Antibody Fv replacements against WaaO

The target is UDP-glucose:(glucosyl) LPS alpha1,3-glucosyltransferase WaaO from Enterobacteriaceae, possibly just a portion of it.

Target sequence: MSAHYFNPQEMINKTIIFDERPAASVASSFHVSYGIDKNFLFGCGVSITSVLLHNNDVSFVFHVFIDAIPEADIQRLAQLAKSYRTCIQIHLVNCERLKALRRPKIGLLPCISVL

Starting Fv, with heavy (HC) and light (LC) chains each numbered sequentially: VH: EVQLQESGPSLVKPSQTLSLTCSVTGDSVSRYEWSWIRKFPGNKLEYMGYIDDNGKTDYHPSLKSRISITRDTSKNQYYLQLNSVTTEDTATYYCARLISNYWGQGTSVTVSS VL: DIVLTQSPATLSVTPGDSVSLSCRASQSVEIFLHWYQQKSHESPRLLIKYASFLASGIPSRFSGSGSGTDFTLSINSVETEDFGMYFCQQDYNDPYTFGGGTKLEIK

All structures and binding outcomes here are computed predictions, and none has been measured.

1. The first step is HC D27K + LC I31V + LC Y50W. HC Asp27 grazes target Val26, and LC Ile31 grazes target Ile16 and Ile74. LC Tyr50, in CDR-L2, packs against Ile16 and Phe18 on a target strand and hydrogen-bonds to the backbone of Ile17 between them. The replacements make predicted binding much weaker, with no reliable pose from which to read new contacts. Tyr50 is my main suspect, since tryptophan is bulkier and lacks its hydroxyl.

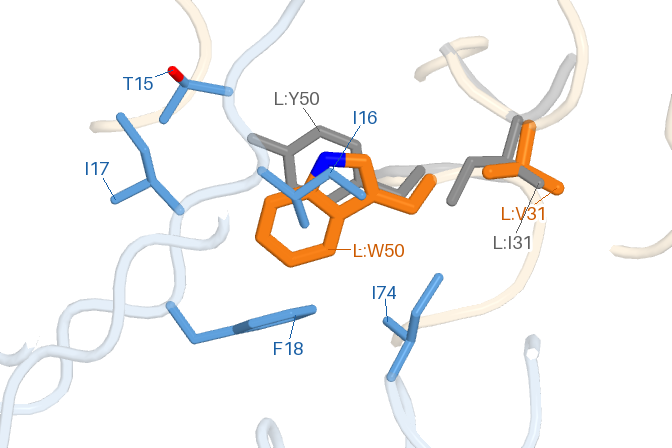
LC Y50W + LC I31V overlaid on the earlier pose near target Ile16, Phe18 and Ile74, with old side chains gray, new ones orange and target residues blue. Throughout, dashed lines are the polar contacts of just the one model drawn; the text goes by what most predictions agree on, which may be fewer bonds.

2. Next is HC Y32W + LC F32Y + LC Y92V. HC Tyr32 hydrogen-bonds to target Arg21, LC Phe32 in CDR-L1 rests against target Lys14 and Ile16, and LC Tyr92 brushes that lysine. This likely makes a far looser binder than the best design so far. The model finds no convincing placement. Both position-32 side chains grow, so crowding is one possibility.

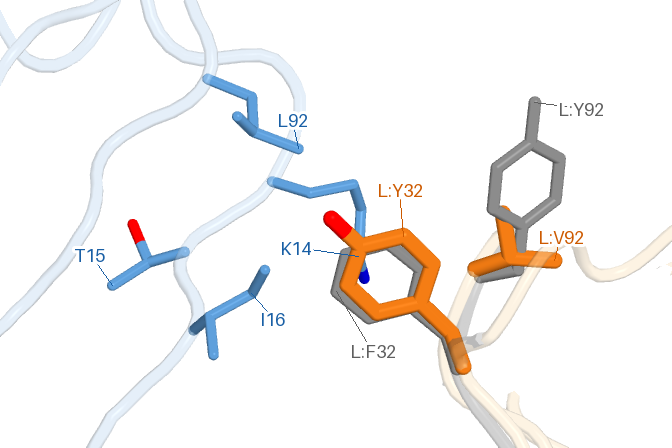
LC F32Y + LC Y92V overlaid on the earlier pose beside target Lys14 and Ile16.

3. HC Y32D + LC Y50H + LC Y96E changes three tyrosines: the partner of target Arg21, the strand contact, and a CDR-L3 residue just reaching target Lys14. Predicted affinity is severely compromised, and the pose is uncertain. Acids near arginine and lysine look attractive on paper, but any gain may be outweighed by lost aromatic surface.

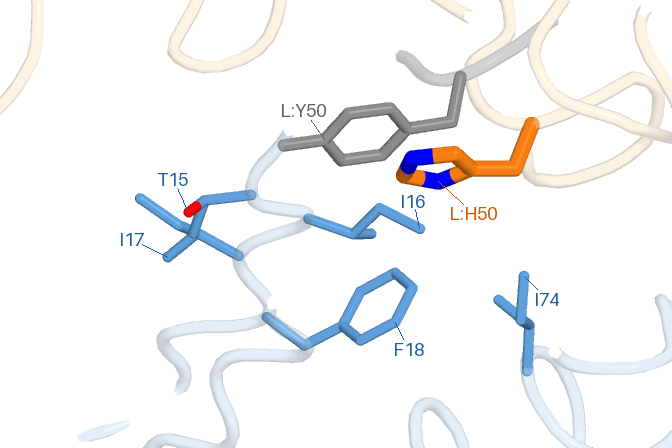
LC Y50H with target Ile16, Ile17 and Phe18.

4. HC Y32N + LC Y50M again replaces the tyrosines that hydrogen-bond to target Arg21 and Ile17. Modelling suggests much poorer binding, without a dependable complex. Methionine is hydrophobic enough for target Ile16 and Phe18, but it offers neither a flat ring nor a hydroxyl, which may matter here.

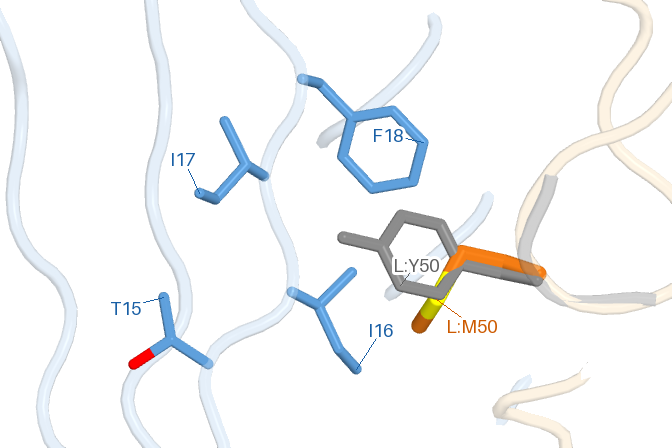
LC Y50M overlaid on the earlier pose along target Thr15 to Phe18.

5. In LC K49L + LC Y96Q, the old framework Lys49 lies against target Phe18, while Tyr96 only skims target Lys14. With these replacements, the complex is predicted to form far less readily, and no clear pose emerges. Lysine can lay its long carbon chain across a ring while keeping a polar tip, a combination that branched leucine may be unable to mimic.

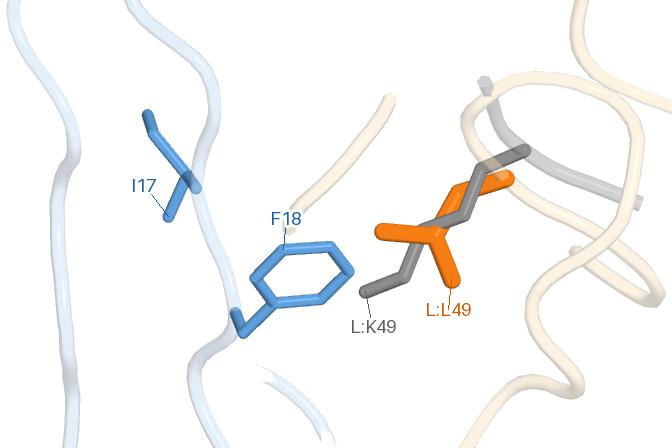
LC K49L next to target Ile17 and Phe18.

6. This step is HC Y32K + LC F32Y + LC S52F. The old residues respectively hydrogen-bond to target Arg21, pack against target Lys14 and Ile16, and lightly touch target Glu71. Computed binding becomes much weaker, with no trustworthy pose. Lysine could repel the arginine, and phenylalanine offers the glutamate no good polar partner.

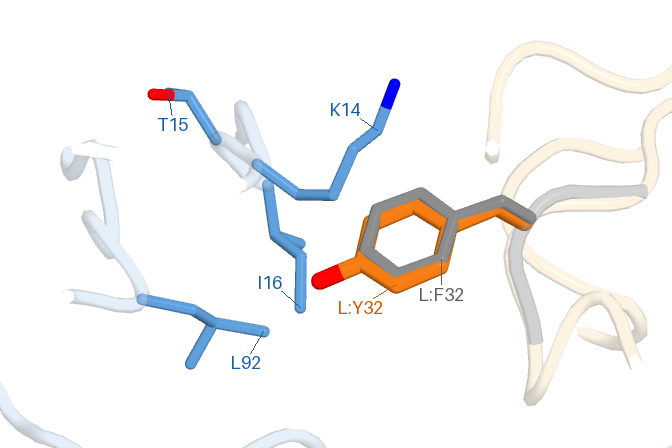
LC F32Y overlaid on the earlier pose near target Lys14, Ile16 and Leu92.

7. HC D53E + LC Y50Q alters the CDR-H2 aspartate that hydrogen-bonds to target Gln9, plus the tyrosine on the target strand. The likely result is a far looser binder, which the model cannot place reliably. Glutamine can still hydrogen-bond, so polarity alone may not suffice at LC 50, though the longer HC acid could also be responsible.

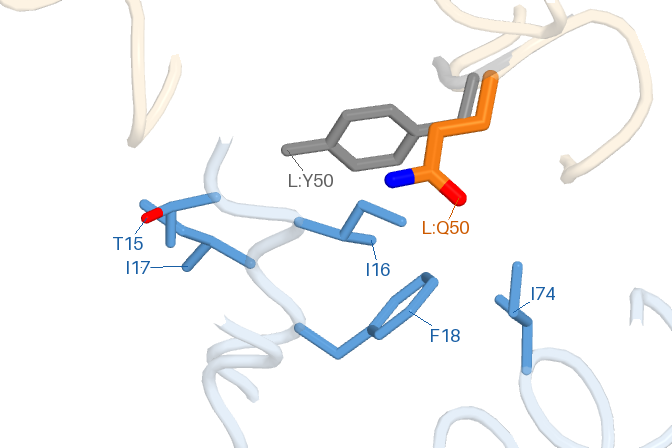
LC Y50Q overlaid on the earlier pose with target Ile16, Ile17 and Phe18.

8. Now take LC Y50R + LC F53Y + LC Y92F. Tyr50 covers the target strand, and Tyr92 grazes target Lys14. Phe53 bridges target Phe18 and the helix bearing Ile74, Gln75 and Ala78. Expected affinity is badly compromised, and the pose is unresolved. The least conservative change is arginine at 50, which plausibly suits the hydrophobic strand surface poorly.

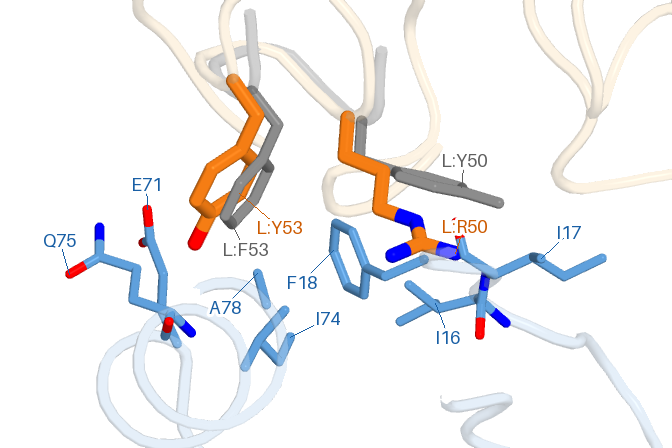
LC Y50R + LC F53Y overlaid on the earlier pose by target Ile16, Phe18, Ile74 and Gln75.

9. In HC D27K + HC N54F + LC F53L, the old HC residues make only glancing contact with target Val26 and Gln9, whereas LC Phe53 spans strand and helix. The calculation suggests much poorer binding and yields no credible pose. Leucine keeps the hydrophobicity but may be too small to bridge both surfaces.

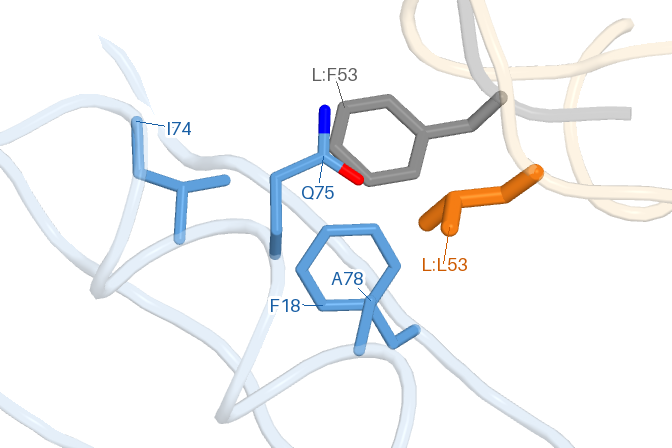
LC F53L among target Phe18, Ile74, Gln75 and Ala78.

10. HC D27N + HC D53E + LC F32Y changes a light touch on target Val26, the hydrogen bond to target Gln9, and the ring against target Lys14 and Ile16. The modelled complex forms far less readily and has no settled pose. LC F32Y also appears in steps 2 and 6, hinting that its hydroxyl is unwelcome, but it is never tested alone.

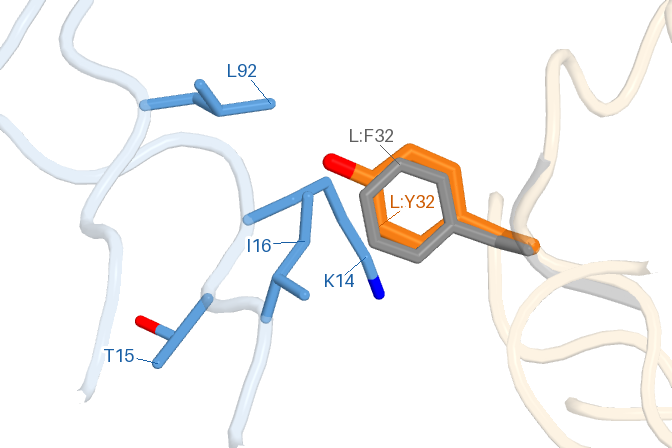
LC F32Y overlaid on the earlier pose facing target Lys14, Thr15 and Ile16.

11. Next comes HC D53K + LC Y50F + LC D91N. The old residues hydrogen-bond to target Gln9, Ile17 and Lys14 respectively, LC Asp91 doing so through its own backbone. Predicted binding is much weaker, again without a reliable pose. Phenylalanine keeps the ring, so the lost hydroxyl is a candidate, but removing two negative charges clouds that reading.

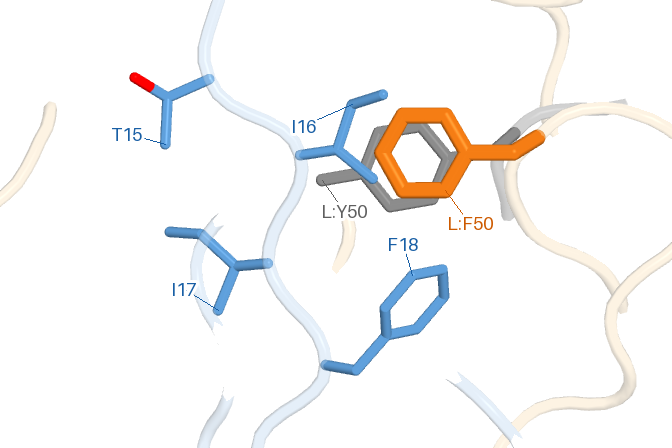
LC Y50F beside target Ile16, Ile17 and Phe18.

12. In LC S52K + LC F53Y + LC D94N, Ser52 just reaches target Glu71, Phe53 bridges strand and helix, and Asp94 has no consistent target contact. This likely makes a tighter binder, and all three replacements are carried forward. LC Lys52 packs against Glu71 and forms a salt bridge with it, Tyr53 keeps the old ring's contacts, and Asn94 still has no steady partner. The salt bridge is the likeliest reason, although it is not isolated. F53Y is evidently tolerable here, which points toward its companions in step 8.

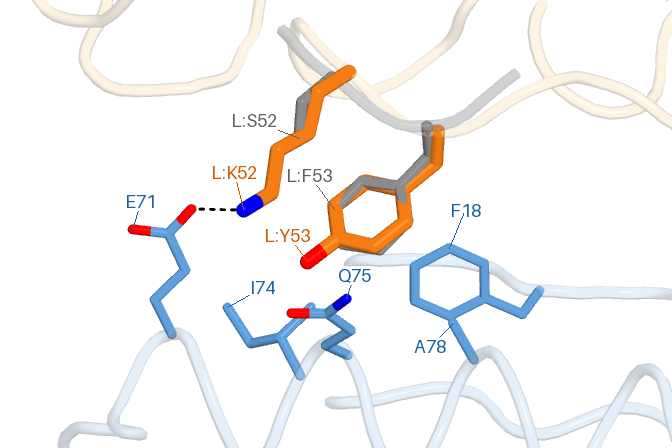
LC F53Y + LC S52K with target Phe18, Glu71, Ile74 and Gln75.

13. HC Y32F + HC W34R changes CDR-H1. In the best design so far, HC Tyr32 only brushes target Arg21 and Gln89, and Trp34 has no lasting target contact. Predicted affinity is improved, so both replacements stay. HC Phe32 now packs against target Val26, a good match for a nonpolar ring. Elsewhere, HC Arg31 gains contact with target Ala27, and HC Arg97 forms a salt bridge with target Asp19. HC Arg34 makes no steady contact itself, so any contribution is probably indirect, perhaps by reseating the loops.

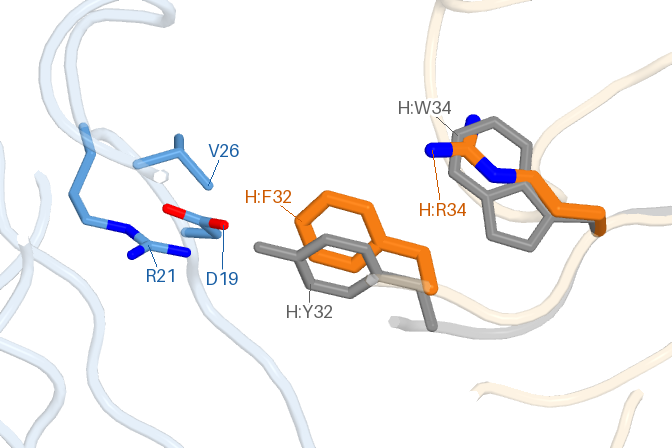
HC Y32F + HC W34R near target Asp19, Arg21 and Val26, with the old binder overlaid on the new pose.

14. With HC R31I + LC I31W + LC F32L, the affected contacts are HC Arg31 against target Ala27, LC Ile31 grazing target Ile16 and Ile74, and LC Phe32 against target Lys14 and Ile16. Modelling suggests much poorer binding than the best design so far, and gives no dependable pose. Tryptophan may crowd the site while leucine covers less of the strand.

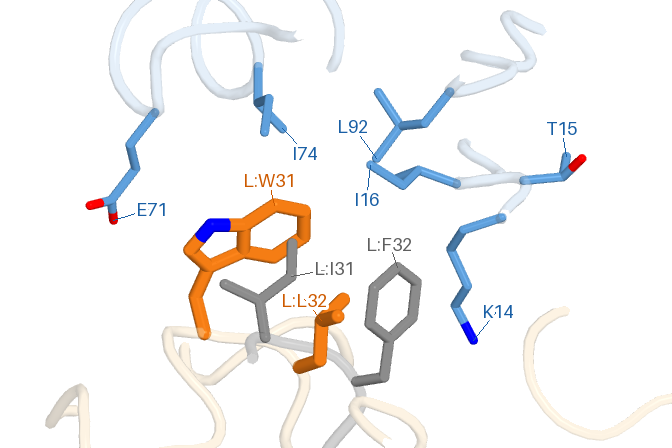
LC I31W + LC F32L near target Lys14, Ile16 and Ile74.

15. HC Y102F + LC F32V + LC Y50F changes a CDR-H3 tyrosine that skims target Ala23, along with both LC rings on target Ile16. The complex is expected to form far less readily, and its pose is uncertain. Shrinking one ring to valine and removing the other's hydroxyl could loosen the grip on the strand in two places.

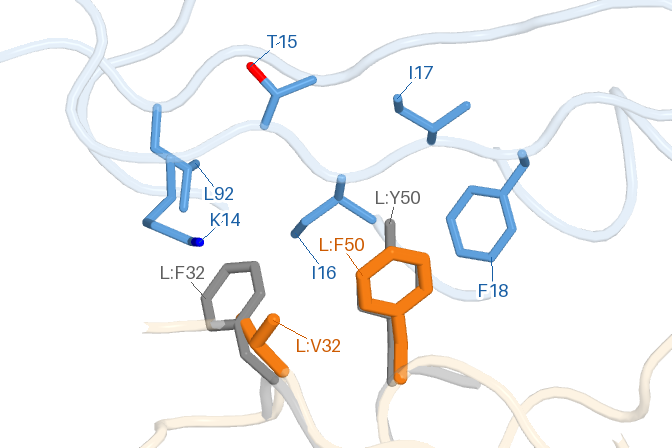
LC Y50F + LC F32V overlaid on the earlier pose along target Lys14 to Phe18.

16. HC F32I + LC F32D + LC Y53E replaces the rings on target Val26, on target Lys14 and Ile16, and between strand and helix, where LC Tyr53 by now also hydrogen-bonds to the backbone of target Gln75. This makes predicted binding much weaker, with no convincing pose. Burying two acids against largely nonpolar surfaces is probably costly.

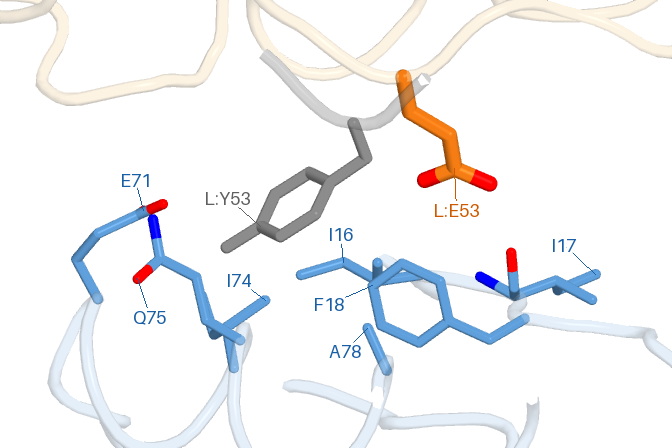
LC Y53E with target Phe18, Ile74, Gln75 and Ala78.

The best design overall comes from step 13 and carries HC Y32F + HC W34R + LC S52K + LC F53Y + LC D94N. It is predicted to bind better than the start, with moderate confidence in the interface.

Final sequence: VH: EVQLQESGPSLVKPSQTLSLTCSVTGDSVSRFERSWIRKFPGNKLEYMGYIDDNGKTDYHPSLKSRISITRDTSKNQYYLQLNSVTTEDTATYYCARLISNYWGQGTSVTVSS VL: DIVLTQSPATLSVTPGDSVSLSCRASQSVEIFLHWYQQKSHESPRLLIKYAKYLASGIPSRFSGSGSGTDFTLSINSVETEDFGMYFCQQDYNNPYTFGGGTKLEIK

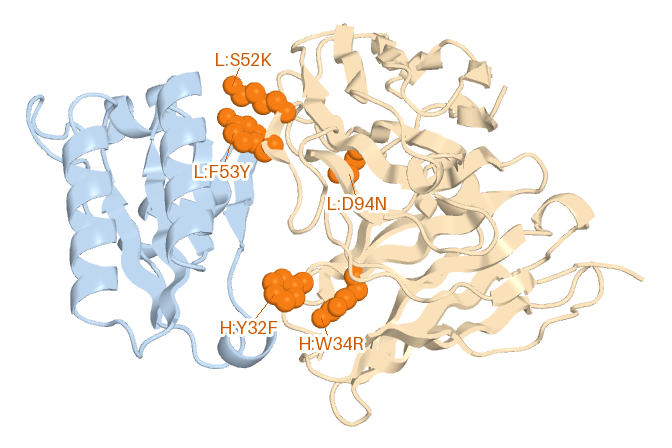
The whole final complex, with the target pale blue, the binder pale orange and side chains that differ from the start as orange spheres.

So what does this target want? The predictions favor aromatic cover for its Lys14 to Phe18 strand and the neighboring helix: phenylalanine at LC 32, tyrosine at LC 50 for both packing and a hydrogen bond, and a ring at LC 53, tyrosine in the best design. LC Lys49 adds packing on target Phe18 and, in the final model, a hydrogen bond to the target Ile17 backbone. On the HC side, Phe32 meets target Val26 and Arg31 meets target Ala27.

Around that core, the models favor positive partners for the target's acids, LC Lys52 for Glu71 and HC Arg97 for Asp19. LC Ser56 hydrogen-bonds to target Glu20, and the LC Asp91 backbone to target Lys14.

The predictions argue against replacing LC Phe32 or Tyr50, even conservatively, and against trading the other interface rings for smaller or charged side chains. Every step combines replacements, so these preferences remain inferences rather than single-residue results.